The target is a bacterial heavy-metal-associated domain-containing protein.

Target sequence: MMIQEKFLVGGMTCSACSAHVQKAVEEQAGVQSVSVNLLTNSMKVEFDQNAVSEKEIIAAVEQEGYSSFRQS

Starting nanobody, numbered sequentially along the chain: EVQLVESGGGLVQPGGSLRLSCTASGMISSNYVMGWYRQAPGNQRELAATIRSGGPTDYADSVKGRFTISRDKNTVYLQMNSLKPEDTAVYYCHLFDLRYRGPSPNYWGQGTQVTVSS

Backbone model:
């Protein structure tokens, strides 16, 4: 089932940071789309919850050296 | 390192009001999100309201128009009006440090019980 959740993303200071986050999350199997917003320090992720979990999405962000928390 | 101290919970009748407060202390960056999450027994913790260090606020649809979040220095308030039984939950203060890289930029209060019942 495809769902959309909003995550806070910490440690993004420039467009290169947001691009790294976007690529890391997009590469997770089951992720349909990612929209990273540098100004609000957040991202919206549309994903198949049977294929990927929010914990795995957060882990992908953390592997790039940033932080994340599912807000809603 | 960062400590959050909550107060203001209690028992009220439907239609009543409560004001929660949360004071943050310790080493806090200039860029953060504070807010209130709530959890009723048997349910997942859910967002109620947030406020950014720069001022912008956001609310869950279920509380819009009834709850107001505000900030004075290191203290965040949640004014809860027109309370309903479905607002019954433990309310947790939360801070996310937007400048921090690495694990665990989340800080949580101990929680304060809000019970709305006749």
């Amino acid at each position: 089932m495809m769902i959309q959740e909003k995550f806070l993303v910490g440690g993004m200071t420039c467009s290169a940071c947001s691009a790294h986050v976007q690529k890391a999350v997009e590469e997770q199997a089951g992720v349909q789309s990612v929209s990273v917003n540098l100004l609000t320090n957040s991202m919206k992720v549309e994903f198949d919850q049977n294929a990927v979990s929010e914990k795995e999405i957060i882990a992908a962000v953390e592997q790039e050296g940033y932080s994340s928390f599912r807000q809603s | 390192e960062v400590q959050l101290v909550e107060s203001g919970g209690g028992l009220v009748q439907p239609g009543g009001s409560l004001r929660l407060s949360c004071t943050a202390s310790g080493m806090i960056s200039s860029n953060y999100v504070m807010g209130w999450y709530r959890q009723a027994p048997g349910n997942q913790r859910e967002l109620a309201a947030t406020i950014r260090s720069g001022g912008p606020t956001d609310y869950a649809d279920s509380v819009k128009g009834r709850f107001t979040i505000s900030r004075d220095k290191n203290t965040v308030y949640l004014q809860m009006n027109s309370l309903k039984p479905e607002d019954t939950a433990v309310y947790y203060c939360h801070l996310f440090d937007l400048r921090y890289r690495g694990p665990s930029p989340n800080y949580w209060g101990q929680g304060t019980q809000v019970t709305v019942s006749s």

Every structure and outcome here reflects how a prediction model saw the interface, and none was measured at the bench.

## Design 1: position 100

Mutating tyrosine 100 to proline in the binder's CDR3 gave a predicted loss. The backbone of Tyr100 had hydrogen-bonded to target Ser67, whereas proline, which has no amide hydrogen, only grazed target Thr13. Binder Ser104 picked up a bond to Ser67, but Leu98 lost its backbone bond to target Gly11, and Arg101 stopped packing against Gly11 and Tyr66.

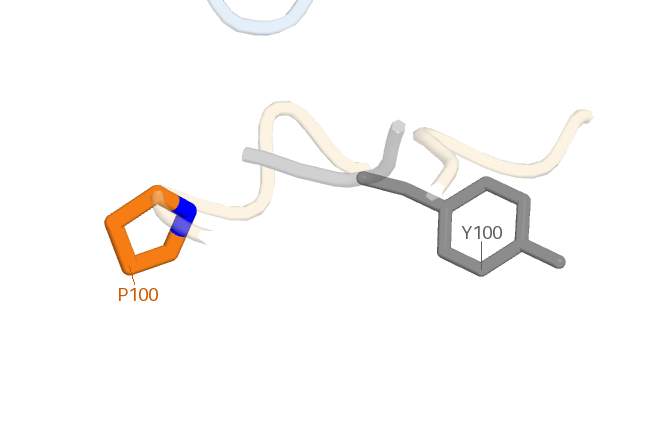
Tyrosine 100 to proline, with the old side chain gray, the new one orange, and no target residue (blue in other close-ups) near enough to draw. Only one of the repeated predictions is pictured each time, with dashes for its possible hydrogen bonds; a bond that most other predictions lack is treated as absent in the text.

## Design 2: positions 94, 100 and 106

Combining histidine 94 to phenylalanine, tyrosine 100 to proline and asparagine 106 to glutamine in CDR3 produced a large predicted loss. His94 and Asn106 had both rested against Phe69, on a target strand. The variant could not be placed reliably, leaving the responsible mutation unclear.

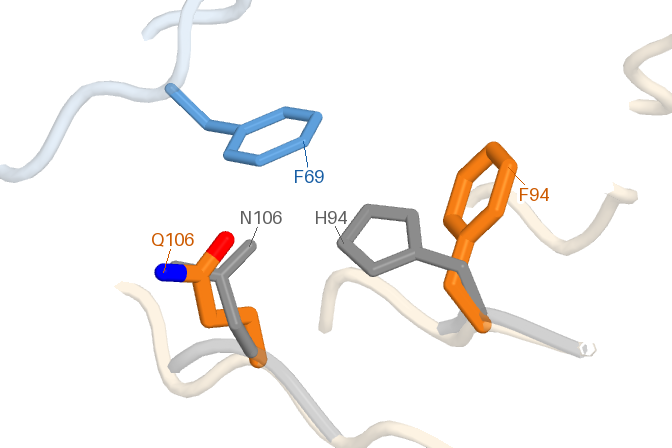
Asparagine 106 to glutamine and histidine 94 to phenylalanine, overlaid on the earlier pose beside target Phe69.

## Design 3: position 94

Histidine 94 to phenylalanine alone was also a large predicted loss, again without a dependable pose. Another aromatic ring might seem a natural partner for target Phe69, but this site may need histidine's smaller size or its polar nitrogens.

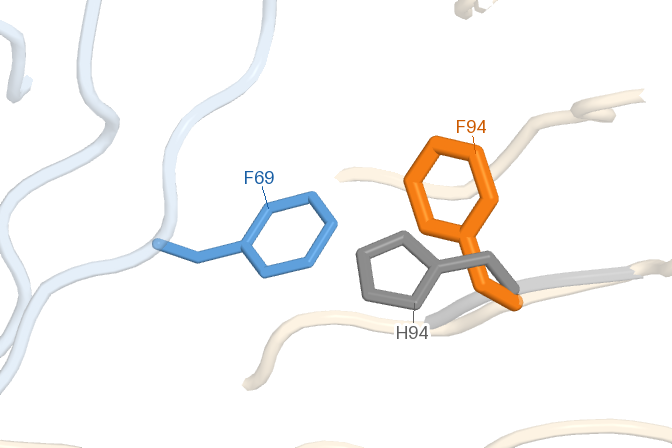
Histidine 94 to phenylalanine, overlaid on the earlier pose beside target Phe69.

## Design 4: positions 52, 57 and 105

Arginine 52 to glutamine and threonine 57 to proline in CDR2, with proline 105 to asparagine in CDR3, left the prediction essentially unchanged. Glutamine removed a positive charge near target Lys6, but gave up arginine's packing and hydrogen bond at target Thr40. Asn105 hydrogen-bonded to target Ser67, where proline had packed, and position 57 stayed off the interface. These effects may have canceled.

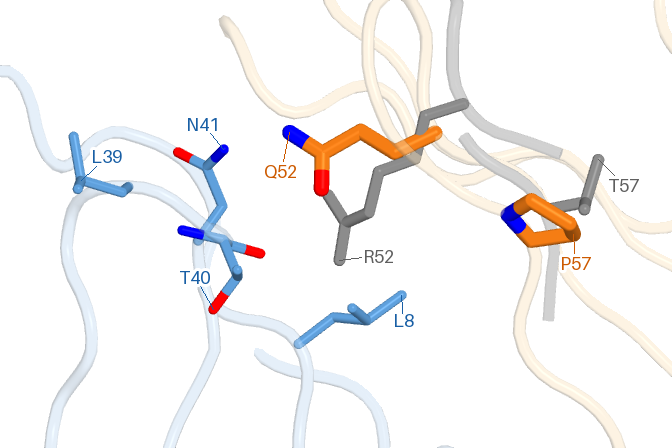
Arginine 52 to glutamine and threonine 57 to proline, with target Leu8, Leu39, Thr40 and Asn41.

## Design 5: positions 52, 96 and 102

A large predicted loss followed arginine 52 to leucine, phenylalanine 96 to histidine and glycine 102 to leucine. No convincing complex emerged. Phe96 in CDR3 had covered target Leu8, Gly10, Ser67, Ser68 and Phe69, so putting a more polar ring there is a plausible cause. However, Leu52 could not supply arginine's hydrogen bond, and replacing Gly102 may have strained the loop.

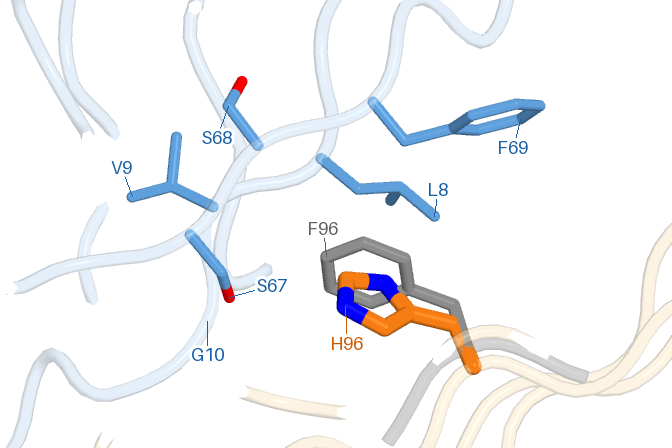
Phenylalanine 96 to histidine, overlaid on the earlier pose near target Leu8, Gly10 and Phe69.

## Design 6: position 98

Trimming leucine 98 to alanine in CDR3 brought a predicted loss and an uncertain pose. Leu98 had packed against target Asn41 and made a backbone hydrogen bond with Gly11. Alanine has the same backbone groups, so the missing side-chain bulk probably mattered.

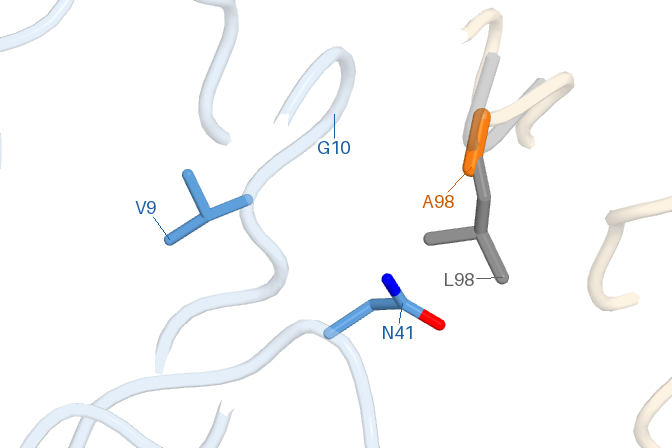
Leucine 98 to alanine, overlaid on the earlier pose beside target Val9, Gly10 and Asn41.

## Design 7: positions 31, 98 and 101

With asparagine 31 to histidine in CDR1, plus leucine 98 to threonine and arginine 101 to methionine, the predicted loss was large. The binding mode became unclear. Asn31 had only brushed target Asn41, but Arg101 had hydrogen-bonded to target Gly11 and leaned on Tyr66. Methionine lacks arginine's donors and threonine lacks leucine's reach, so either could have contributed.

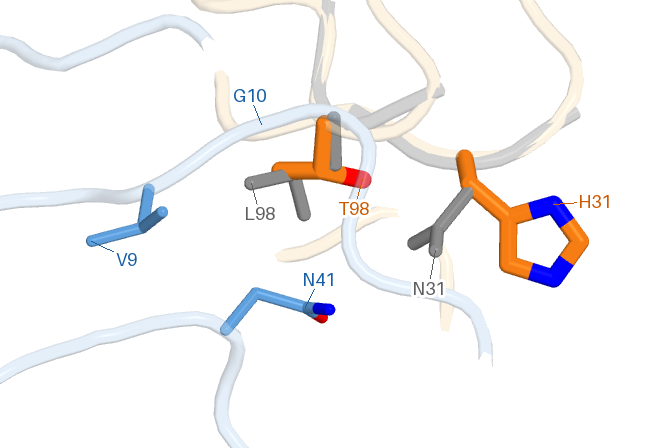
Leucine 98 to threonine and asparagine 31 to histidine, overlaid on the earlier pose near target Gly10 and Asn41.

## Design 8: positions 29, 52 and 97

Serine 29 to aspartate in CDR1, arginine 52 to glutamine and aspartate 97 to leucine in CDR3 yielded a predicted gain and became the current lead. This time Gln52 kept the packing and hydrogen bond at target Thr40 and added a bond to Asn41, with no like charge facing Lys6. Framework Tyr37 reached target Gln71, while binder Arg101 stopped packing on Gly11.

The neutral amide appears to suit this spot, but cannot take sole credit. Positions 29 and 97 made no steady target contact before or after, yet could have influenced loop shape.

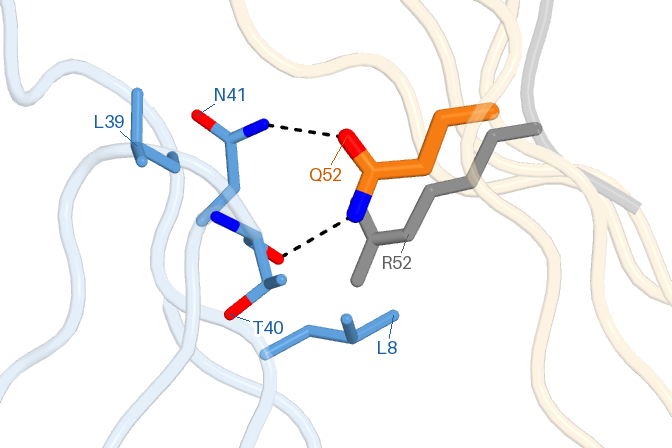
Arginine 52 to glutamine, with target Leu8, Leu39, Thr40 and Asn41.

## Design 9: position 100

On the new background, tyrosine 100 to proline was a predicted gain, and it joined the current lead. Here Tyr100 had only skimmed target Ser67, so there was no hydrogen bond to sacrifice as in the first design. Pro100 packed against target Gly11, the backbone of binder Arg99 bonded to Ser67, and Arg101 reached Glu62 on a target helix, although Pro105 left Ser67. Proline's rigidity apparently helped only when the surrounding loop could accommodate it.

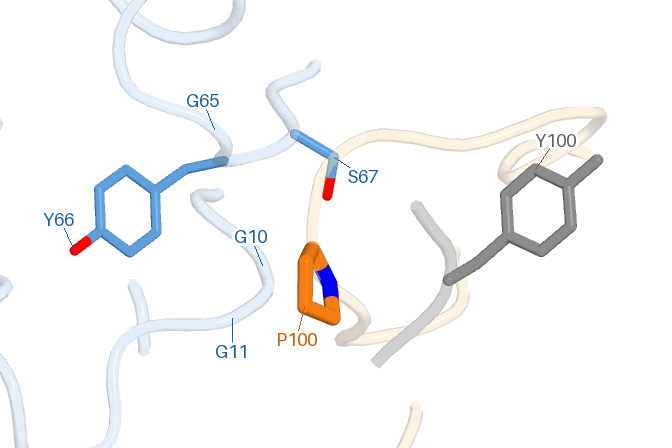
Tyrosine 100 to proline, overlaid in the new pose with target Gly11, Tyr66 and Ser67.

## Design 10: positions 50, 58 and 101

Threonine 50 to isoleucine and aspartate 58 to serine in CDR2, together with arginine 101 to lysine, caused a large predicted loss. The pose shifted, and none of the new residues held a steady contact. Gone were Asp58's salt bridge to target Lys6, Thr50's light touch on Gln71, and Arg101's contacts with Glu62, Gly65 and Tyr66. Serine lacks the charge for that bridge, and lysine lacks arginine's broad guanidinium group, but their effects were not separated.

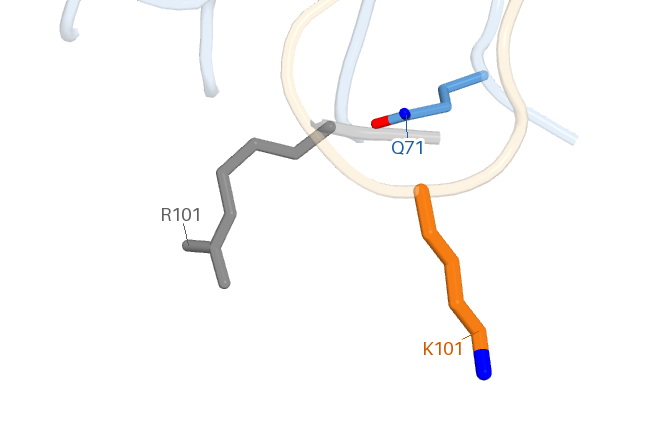
Arginine 101 to lysine, overlaid in the new pose with target Gln71.

## Design 11: positions 58, 94 and 100

Another large predicted loss came from aspartate 58 to glutamate, histidine 94 to lysine and proline 100 to isoleucine. Glu58 preserved the bridge to target Lys6 and Lys94 still lay against Phe69, but Ile100 only grazed Gly11 and Thr13. Binder Arg99 and Arg101 lost their bonds to Ser67 and Glu62, and Tyr37 left Gln71. This largely reversed the rearrangement seen with proline, though the other mutations may share the blame.

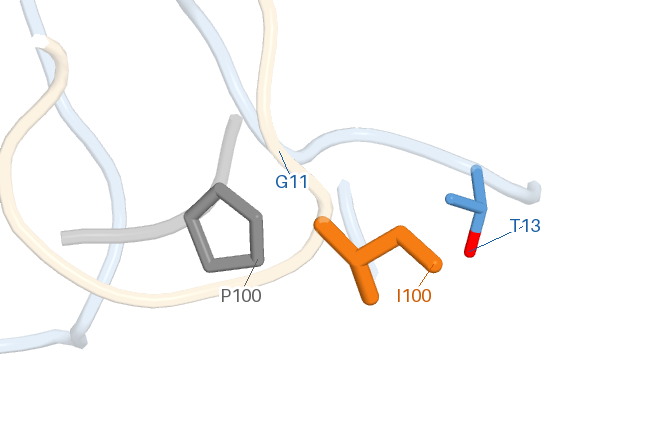
Proline 100 to isoleucine, overlaid in the new pose with target Gly11 and Thr13.

## Design 12: position 105

Proline 105 to asparagine, now by itself, gave a predicted gain and was carried into the current lead. Pro105 had no steady contact, and Asn105 merely brushed target Ser67, while binder Leu98 recovered its backbone bond to target Gly11. With so little direct contact, the benefit may have come from letting CDR3 relax.

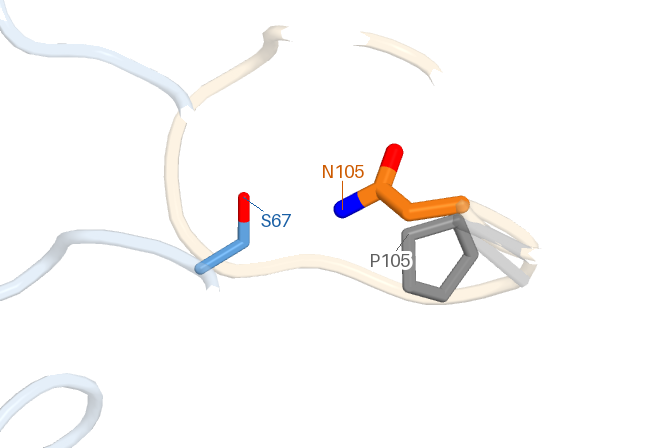
Proline 105 to asparagine beside target Ser67.

## Design 13: positions 96, 99 and 106

Changing phenylalanine 96 to threonine, arginine 99 to glutamine and asparagine 106 to phenylalanine led to a large predicted loss. No trustworthy pose remained. Arg99 had bonded to target Gly11 and Ser67 through its backbone, which glutamine retains. Suspicion therefore falls more on removing the ring at 96 or adding bulk at 106, both beside target Phe69.

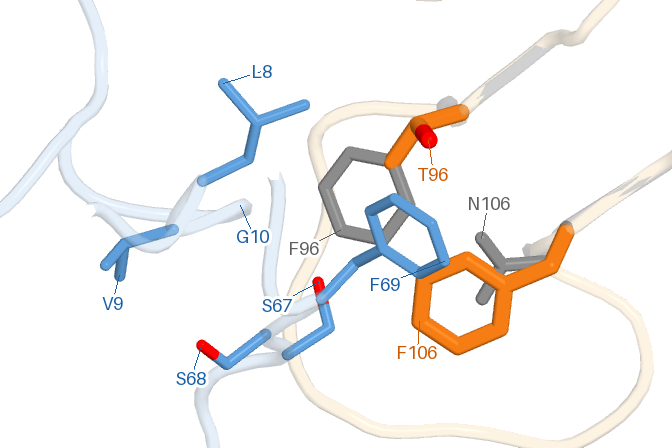
Phenylalanine 96 to threonine and asparagine 106 to phenylalanine, overlaid on the earlier pose near target Leu8 and Phe69.

## Design 14: position 96

Phenylalanine 96 to leucine was enough for a large predicted loss, with no reliable docking. Phe96 had spanned target Leu8, Ser67, Ser68 and Phe69. Since leucine is also hydrophobic, this patch seems to require phenylalanine's broad, flat, nonpolar face, consistent with the histidine and threonine variants.

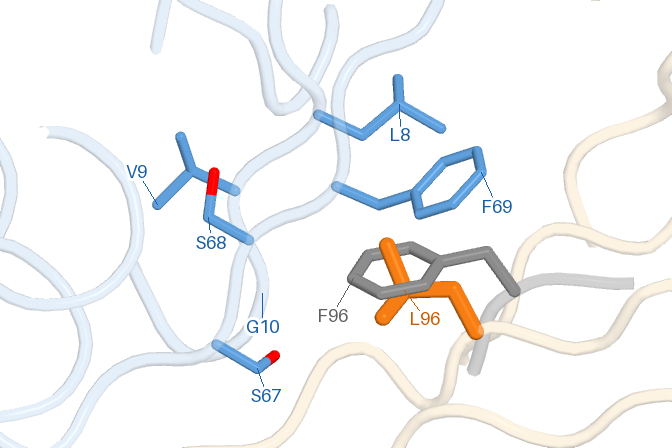
Phenylalanine 96 to leucine, with target Leu8, Ser67, Ser68 and Phe69.

## Design 15: position 100

For proline 100 to alanine, the result was a predicted loss. Packing on target Gly11 gave way to glancing contacts there and around Gly65 to Ser67, and a new hydrogen bond from binder Asn105 to Ser67 did not compensate. As with isoleucine, the loop probably missed proline's fit and backbone restraint.

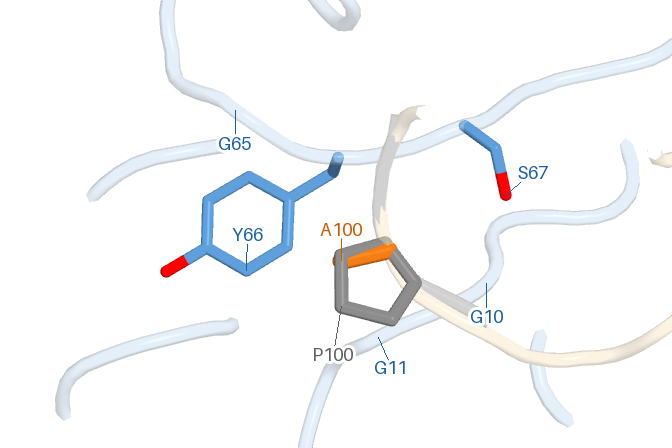
Proline 100 to alanine, with target Gly10, Gly11, Gly65, Tyr66 and Ser67.

## Design 16: position 99

Arginine 99 to lysine made no appreciable predicted difference and was not kept. Lys99 retained the bonds to target Gly11 and Ser67, as expected for backbone contacts. Binder Leu98 lost its bond to Gly11, while Asn105 gained one to Ser67.

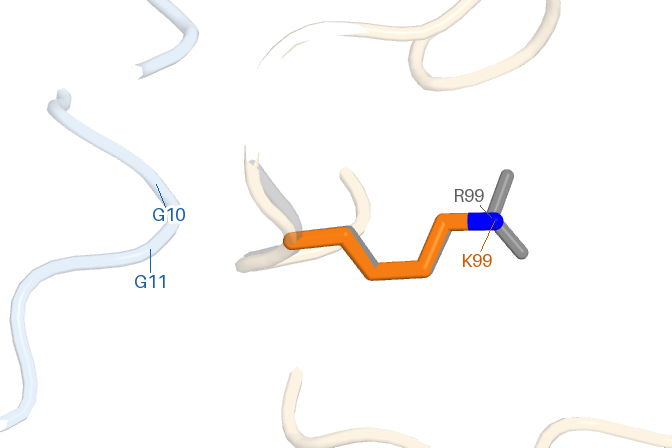
Arginine 99 to lysine beside target Gly10 and Gly11.

## The resulting nanobody

The best overall was design 12, a large predicted gain over the start with a confidently modelled interface. It carried serine 29 to aspartate, arginine 52 to glutamine, aspartate 97 to leucine, tyrosine 100 to proline and proline 105 to asparagine.

Its sequence: EVQLVESGGGLVQPGGSLRLSCTASGMIDSNYVMGWYRQAPGNQRELAATIQSGGPTDYADSVKGRFTISRDKNTVYLQMNSLKPEDTAVYYCHLFLLRPRGPSNNYWGQGTQVTVSS

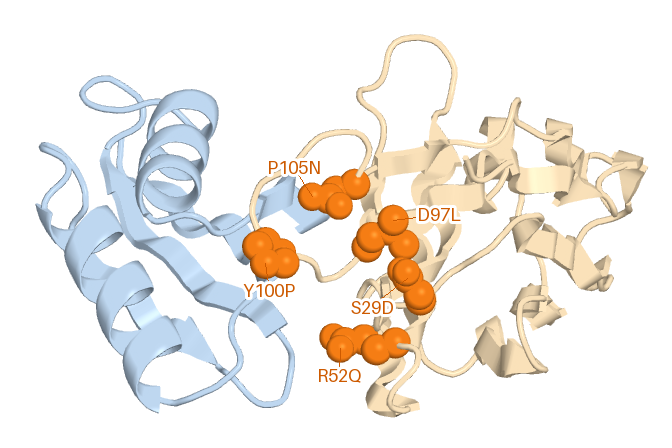
The final complex, with the target pale blue, the binder pale orange and the mutated side chains as orange spheres.

## What the target wants

The predictions favored phenylalanine at binder position 96, covering target Leu8 and Ser67 to Phe69, with binder Tyr37, His94, Asn106 and Trp108 also gathered around Phe69. At the target's Gly11 loop, they favored leucine's bulk at 98, backbone hydrogen bonds from 99 (arginine or lysine), and proline at 100 once the other mutations were in place. Asparagine was preferable to proline at 105 in that setting.

The best model also had a neutral amide at 52 for target Thr40 and Asn41, an acid at 58 for Lys6, and arginine at 101 along Glu62, Gly65 and Tyr66, although none of these was tested alone. The predictions argued against replacing Phe96, shortening Leu98, putting phenylalanine at 94, or removing Pro100 from the adapted loop.